# Reading a minibinder's interface with a phage protein

Our target was a phage protein from Ligilactobacillus saerimneri, possibly a single domain of it: MAINLDERLNKTLTFTIGEKDYELAYSDDLVKETSNVMLSLADMQKQAEKISEKDTDEMSIEEQVKYVNNSIDKIHNAYVTALDNILGAGEGERLYNYYDHSTNRLATILDLLNEELQNAQKKQHVNRKQRRQAKYKSNQRD

We began with this 78-residue minibinder: MSKEKEEARERLKALLLILEIRAEELEEMIKEEEEDREDDDEDSRRRRFFVNIQLSLVRKLLRIAKKIIDYLDDEEED

The predicted pose of the binder on its target:
Amino acid sequence: MAINLDERLNKTLTFTIGEKDYELAYSDDLVKETSNVMLSLADMQKQAEKISEKDTDEMSIEEQVKYVNNSIDKIHNAYVTALDNILGAGEGERLYNYYDHSTNRLATILDLLNEELQNAQKKQHVNRKQRRQAKYKSNQRD
Amino acid sequence: MSKEKEEARERLKALLLILEIRAEELEEMIKEEEEDREDDDEDSRRRRFFVNIQLSLVRKLLRIAKKIIDYLDDEEED
Repeated sequence: MAINLDERLNKTLTFTIGEKDYELAYSDDLVKETSNVMLSLADMQKQAEKISEKDTDEMSIEEQVKYVNNSIDKIHNAYVTALDNILGAGEGERLYNYYDHSTNRLATILDLLNEELQNAQKKQHVNRKQRRQAKYKSNQRD
Repeated sequence: MSKEKEEARERLKALLLILEIRAEELEEMIKEEEEDREDDDEDSRRRRFFVNIQLSLVRKLLRIAKKIIDYLDDEEED
């Protein structure tokens, strides 16, 4: 009788998002796309801080307006690209349209995917008996 | 010049609305997570990094837009 390691190694979760099912596992692609969004948002935050310190002589009104407008687009594109790479081409824009053009809903989706897939991985490796022993120093006695 | 400033003002008003809606939604999301806090909240806050970093960015963009609007409102003829 053979032990099927694929059941233990290939565990996935099914997510229903915007009336479509996706079968996903915690993967290098999820980590990569999460990191890409984090780095992009952090870079935009640092640049916005520098620009907020400038007056109109250093950066014109039109340039600052363009920067604010472009930043809104960049936030949207970062999440759409990540979801396309995780869920499939076109899925980020589909979900944006499904959820009433809400970039914040796309951010929520990416956050929830990370959380649920990480928790599923942690549950596989954690032994409940080991956790009980680590919580208490000794057994209770009369 | 005055025409360009008026167009910039109108564009900024539209951008402010978008940014204020996004900030309000992000603040609500953070509030809901704070109401569910347990002793392990540092891990929960780390996992919600996207919401916190986006809110910080949106707030800085709001500050930029409001600064420009204030400048345009204060700029008057002699």

The site was mostly helical. In the starting model, the binder's first helix set L12 and L15 against the target's V65, V68, N69 and I72, and reached its N104 through E25. The second helix laid F50, I53, L57, L61 and I64 along a largely nonpolar stretch that included the target's M38, L41, M44 and Y67.

Every structure and outcome you will meet was computed, and none was measured. A script chose the mutations, and each mutant was made from the best design so far and compared with it.

## 1. L26->Y and F50->L

Per the model, L26->Y with F50->L probably impaired recognition of the target severely. The binder's L26 had only grazed the target's N104, while F50 had rested on the target's T34, V37 and M38. The mutant had no reliable pose, so we could neither inspect new contacts nor divide the blame from this result alone.

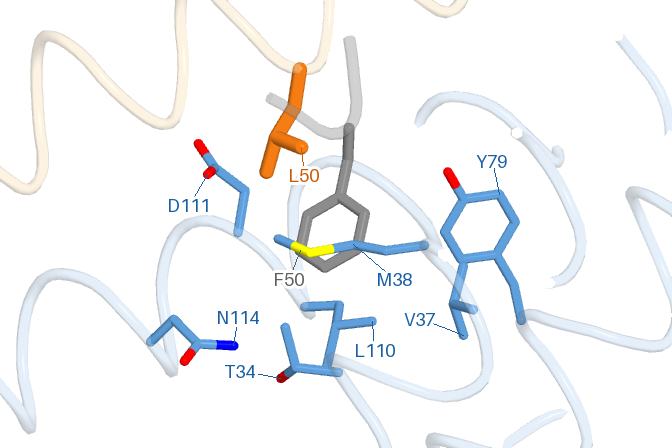
F50->L, with the mutant laid onto the earlier pose near target T34, V37 and M38; close-ups show the old side chain in gray, the new in orange and target residues in blue. Here and below, any dashes link polar atoms that lie close in one sampled model; the text counts only contacts that most of the models share.

## 2. L26->I

Carrying L26->I, the design was probably a weaker binder than the starting one. Isoleucine lost the faint touch on the target's N104, and the binder's F50 left the target's T34. Isoleucine branches close to the backbone and may have suited this helix less well, though such small contact changes explained little.

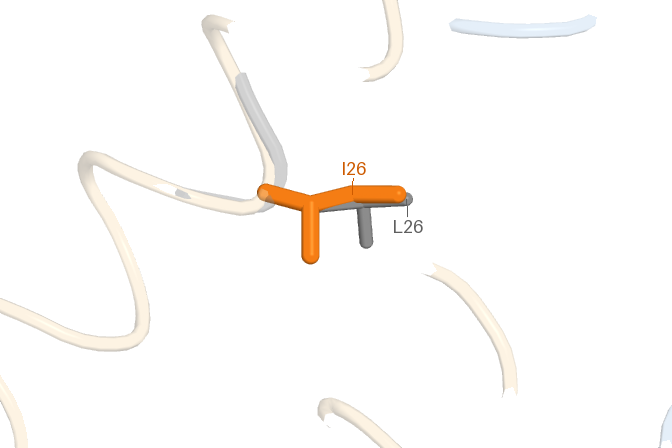
L26->I, with the old binder laid onto the new pose and no target residue close enough to draw.

## 3. E25->K

Given E25->K, the mutant was expected to fall short of the starting design in binding. The binder's glutamate had hydrogen-bonded to the target's N104, and with lysine the complex could not be placed confidently. The mutation reversed a charge and replaced a hydrogen-bond acceptor with a donor, and either could have mattered.

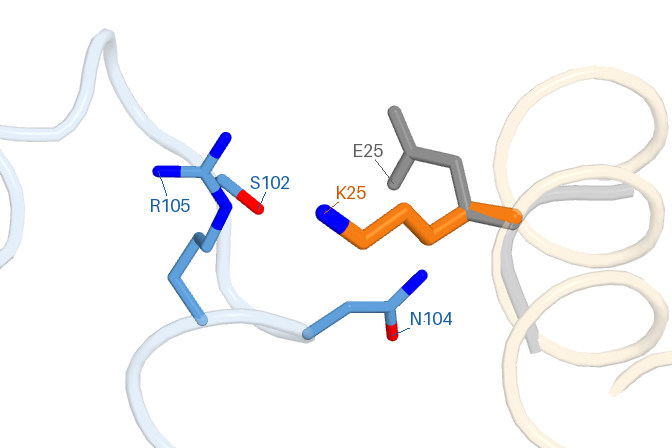
E25->K, with the mutant laid onto the earlier pose beside target S102, N104 and R105.

## 4. F50->L

When F50->L was introduced alone, the predicted verdict for binding was impairment. The binder's phenyl ring had covered the target's T34, V37 and M38, whereas leucine gave no dependable pose. Leucine is also hydrophobic, so I would infer that the ring's size and shape counted. The setback was smaller than in mutant 1, suggesting that L26->Y had added harm there.

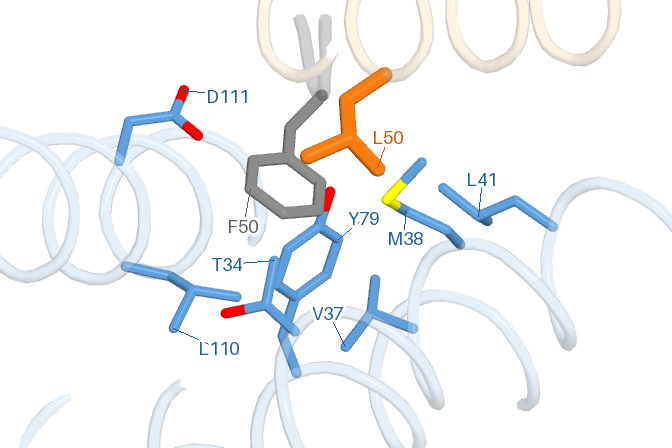
F50->L near target T34, V37, M38 and L41.

## 5. L26->F

By the model's account, L26->F probably weakened recognition of the target. Yet the new ring settled against the target's N104, which leucine had scarcely reached. Elsewhere, the binder's R47 gained the target's D111, F50 traded the target's T34 for Y79, and K60 lost the target's Q45. These exchanges offered no clear cause, but notice that an added contact did not ensure a better design.

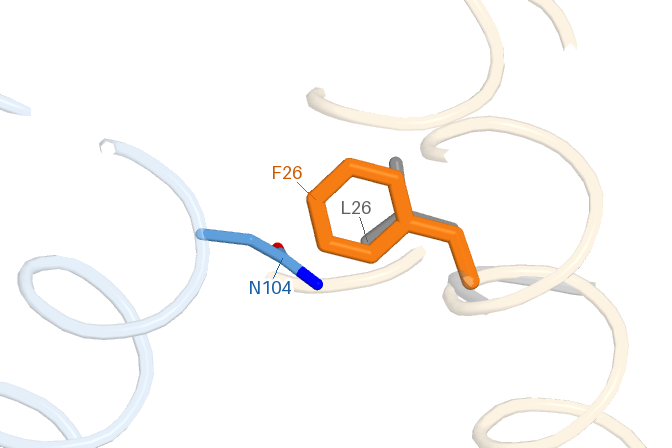
L26->F beside target N104, with the old binder laid onto the new pose.

## 6. L12->W

With L12->W, the design was probably a stronger binder, and it became the best design so far. Leucine had lain against the target's V65; tryptophan spanned both V65 and V68. Its broad ring plausibly covered this nonpolar patch more fully.

The pose also shifted. The binder's F50 gained the target's L41, K60 hydrogen-bonded to the backbone of target I51, and R63 formed a salt bridge with target E53. Meanwhile the binder's L19, F50 and K60 let go of the target's I72, T34 and Q45, respectively. The benefit may therefore have come partly from reseating the whole binder.

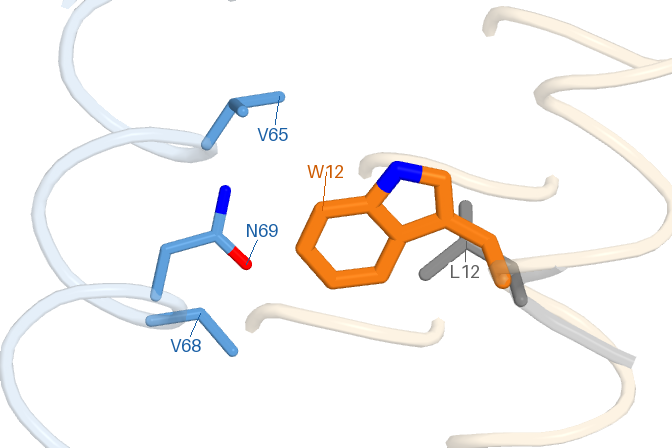
L12->W against target V65, V68 and N69, with the old binder laid onto the new pose.

## 7. I53->P

Given I53->P, the mutant was expected to fall far short of the W12 design in binding. The binder's isoleucine had nestled against the target's L41, A42 and Q45, and proline left no trustworthy pose. Proline lacks the backbone NH that a helix needs, so it probably disturbed the second helix besides removing that packing.

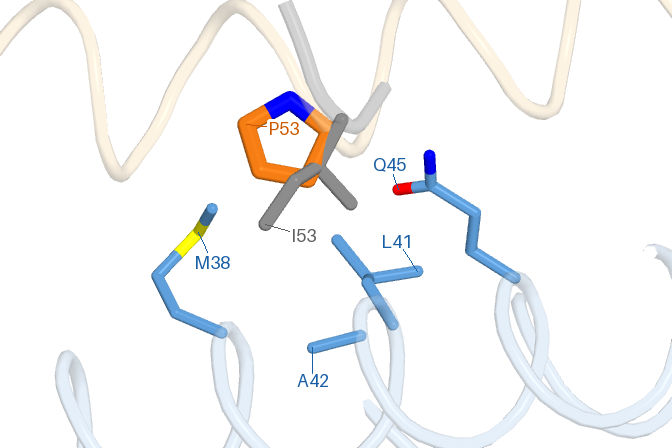
I53->P near target M38, L41, A42 and Q45.

## 8. I64->E

Once I64->E was introduced, the prediction for binding was severe impairment. The binder's I64 had sat among the target's T56, Q64, Y67 and V68. With glutamate, the model found no convincing arrangement. Burying a carboxylate without a compensating positive charge is costly, which was a likely reason.

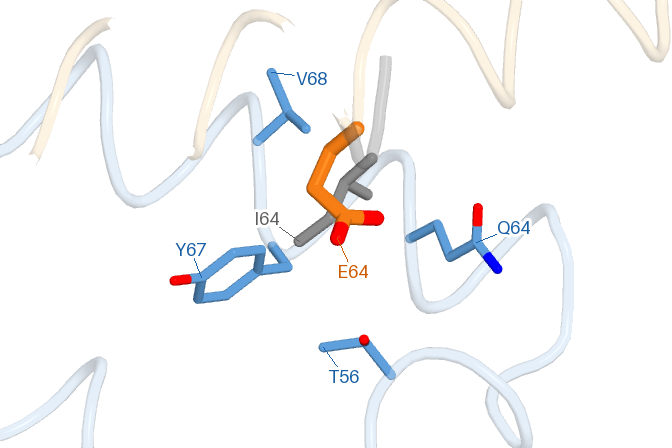
I64->E among target T56, Q64, Y67 and V68.

## 9. L61->T

According to the model, L61->T probably impaired recognition of the target. The binder's leucine had touched the target's Y67, V68 and S71; the shorter, more polar threonine kept V68 and S71 but lost Y67. The binder's K60 picked up that tyrosine, and its R22 and E25 gained hydrogen bonds to target N104. Apparently these did not repay the lost hydrophobic packing.

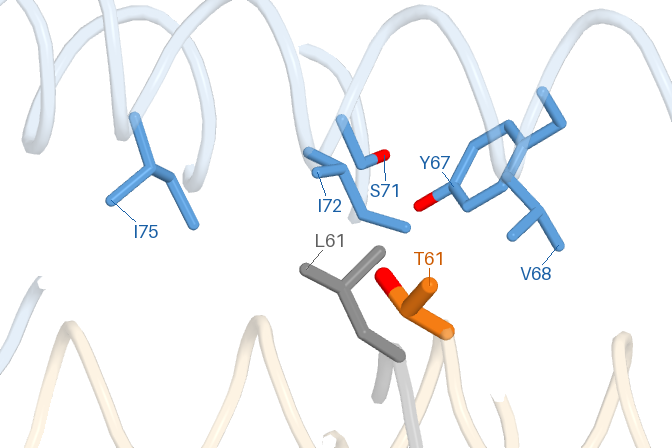
L61->T facing target Y67, V68 and S71.

## 10. K67->N

Carrying K67->N, the binder probably held the target more strongly, and this became the best design so far, with W12 retained. Lysine had made salt bridges to the target's E53 and D57 and a hydrogen bond to its T56. Asparagine simply hydrogen-bonded to D57.

Why might giving up salt bridges help? The binder's R63 now paired with target D57 as well as E53, so the shorter, neutral residue may have made room for it. The binder's L57 also gained the target's Q45, while I68 lost the target's I61.

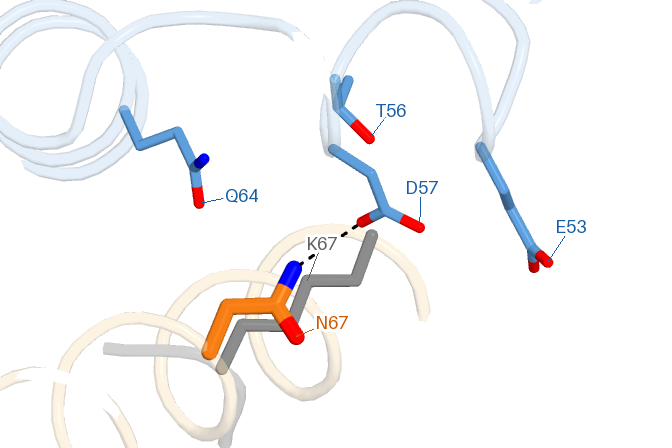
K67->N near target E53, T56, D57 and Q64.

## 11. R46->N

Given R46->N, the mutant was expected to roughly equal the best design so far in binding, and the mutation was not kept. The binder's arginine had leaned on the target's M38, which asparagine only brushed. That contact seemed to contribute little.

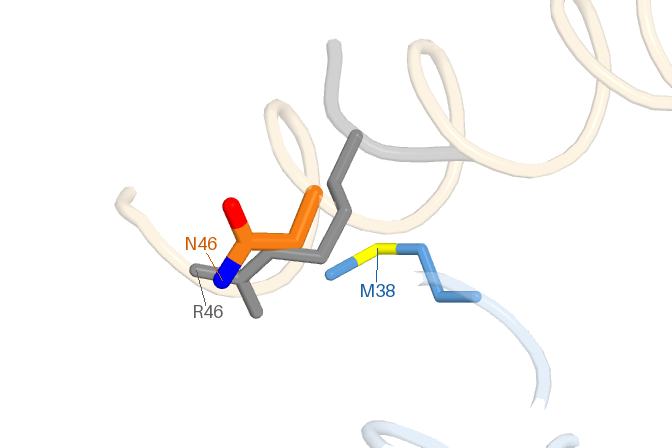
R46->N beside target M38.

## 12. I53->P

When I53->P was introduced into the design carrying W12 and N67, the computed verdict for binding was severe impairment. This time we had a pose to read: proline kept the target's A42 but lost L41 and Q45. As in mutant 7, lost packing and a strained helix were both plausible causes.

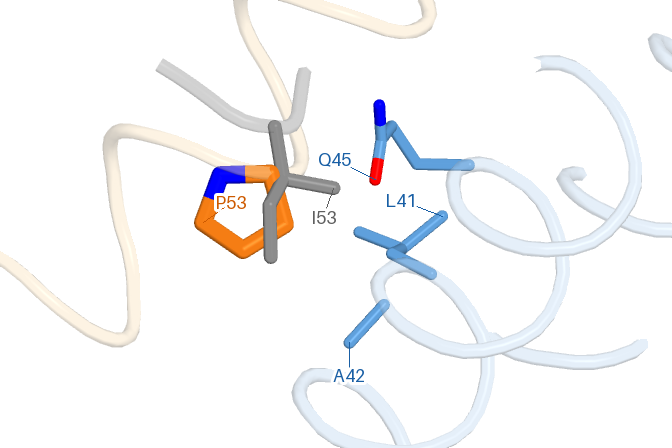
I53->P facing target L41, A42 and Q45.

## 13. D36->N and F50->V

Per the model, D36->N with F50->V probably damaged recognition of the target badly. Binder position 36 made no lasting target contact in either form. At position 50, valine held only the target's M38, losing V37 and L41. The binder's L57 also lost target Q45, while K60 gained target Y67. The missing ring was the likelier culprit, given mutant 4, but neither mutation was tested alone.

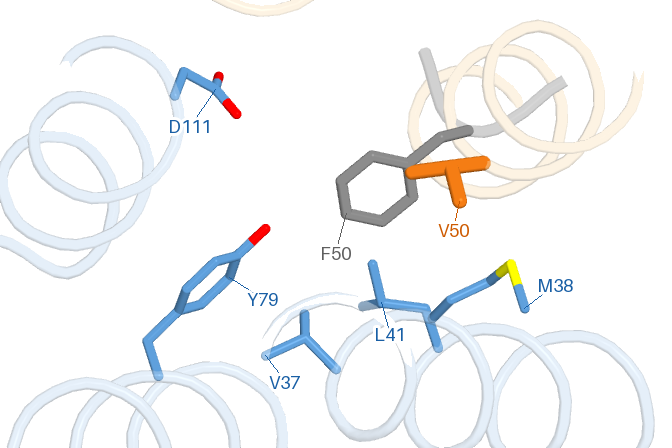
F50->V near target V37, M38 and L41.

## 14. Y71->F

Carrying Y71->F, the design was probably much the same in binding as the best design so far, so tyrosine stayed. Both rings rested on the target's I61. The binder's hydroxyl group thus appeared dispensable for this nonpolar contact.

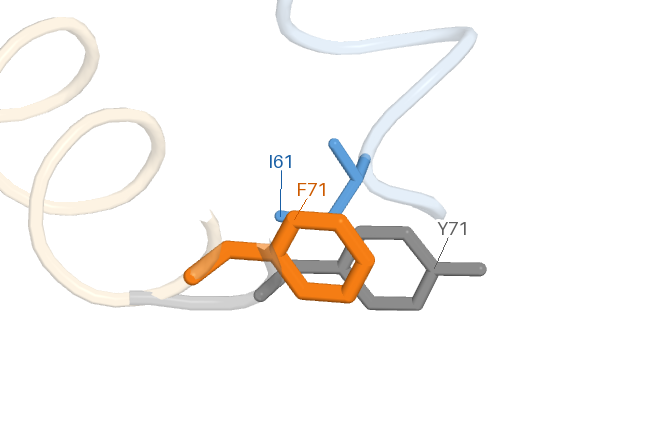
Y71->F against target I61.

## 15. L57->Q

Given L57->Q, the mutant was expected to trail the best design so far in binding. The binder's leucine had fitted against the target's L41, M44 and Q45, and glutamine kept only M44. A polar amide presumably suited this greasy surface poorly. A new backbone hydrogen bond from the binder's I18 to target N104 did not rescue it.

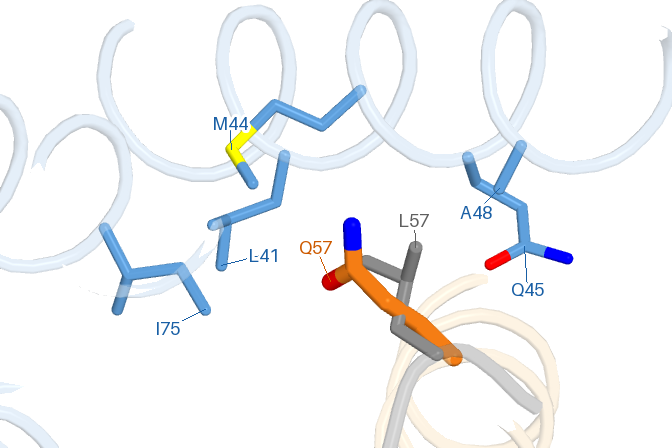
L57->Q among target L41, M44, Q45, A48 and I75.

## 16. F50->P

With F50->P introduced, the forecast for binding was severe impairment. Of the target's V37, M38 and L41, which the binder's ring had covered, proline reached only M38. Like leucine and valine, it offered less nonpolar surface, and it may also have distorted the helix.

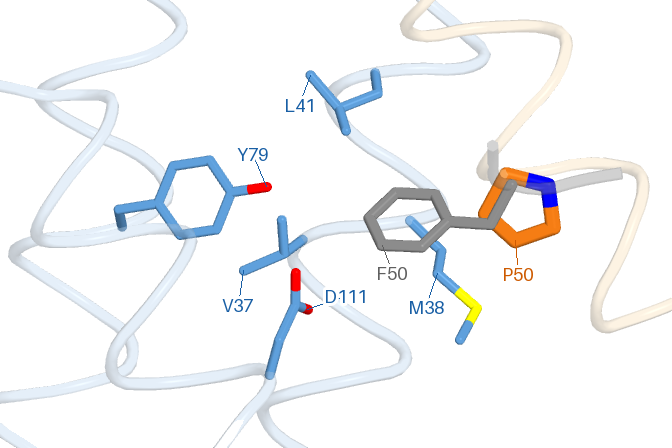
F50->P near target V37, M38 and L41.

## 17. I18->A and E33->L

In the model, I18->A with E33->L probably enhanced recognition of the target, and the pair was kept. The binder's I18 had only skimmed the target's N104, whereas A18 made a backbone hydrogen bond to it. Position 33 had no persistent target contact before or after.

A smaller side chain may have eased the approach, and leucine may have steadied the binder's helix. But that backbone bond had also appeared with isoleucine in mutant 15, and neither mutation could take the credit alone.

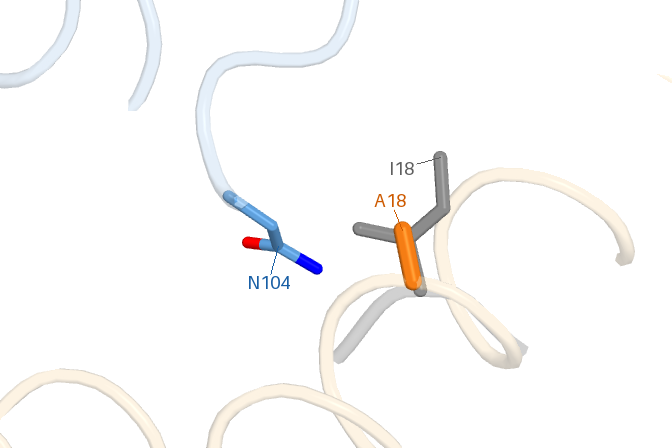
I18->A beside target N104.

## What the predictions favored

The best design overall carried L12->W, I18->A, E33->L and K67->N. Its interface was modelled confidently, and its predicted binding was far better than at the start.

Here is its sequence: MSKEKEEARERWKALLLALEIRAEELEEMIKELEEDREDDDEDSRRRRFFVNIQLSLVRKLLRIAKNIIDYLDDEEED

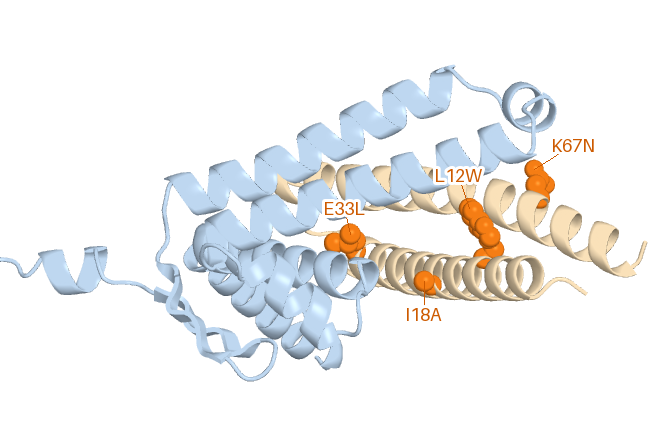
The final complex, with the target in pale blue, the binder in pale orange and side chains that differ from the start as orange spheres.

So what did this target want? The predictions favored a hydrophobic ridge on the binder's second helix: an aromatic F50 over the target's V37, M38 and L41, followed by aliphatic I53, L57, L61 and I64, reaching along to the target's Y67 and V68. On the first helix, they favored a broad W12 over the target's V65 and V68.

Around that core, they favored well-placed polar groups: the binder's R63 against the target's acidic E53 and D57, a short, neutral N67 beside it, and glutamate over lysine at binder position 25, which finally hydrogen-bonded to target T108. A18 and L33 were supported only as a pair. Binder position 46 tolerated asparagine, and either ring served at 71.

The changes to avoid, on these predictions, were smaller side chains at binder position 50, proline at 50 or 53, polar or charged replacements at 57, 61 and 64, and trading L26 for isoleucine or an aromatic ring.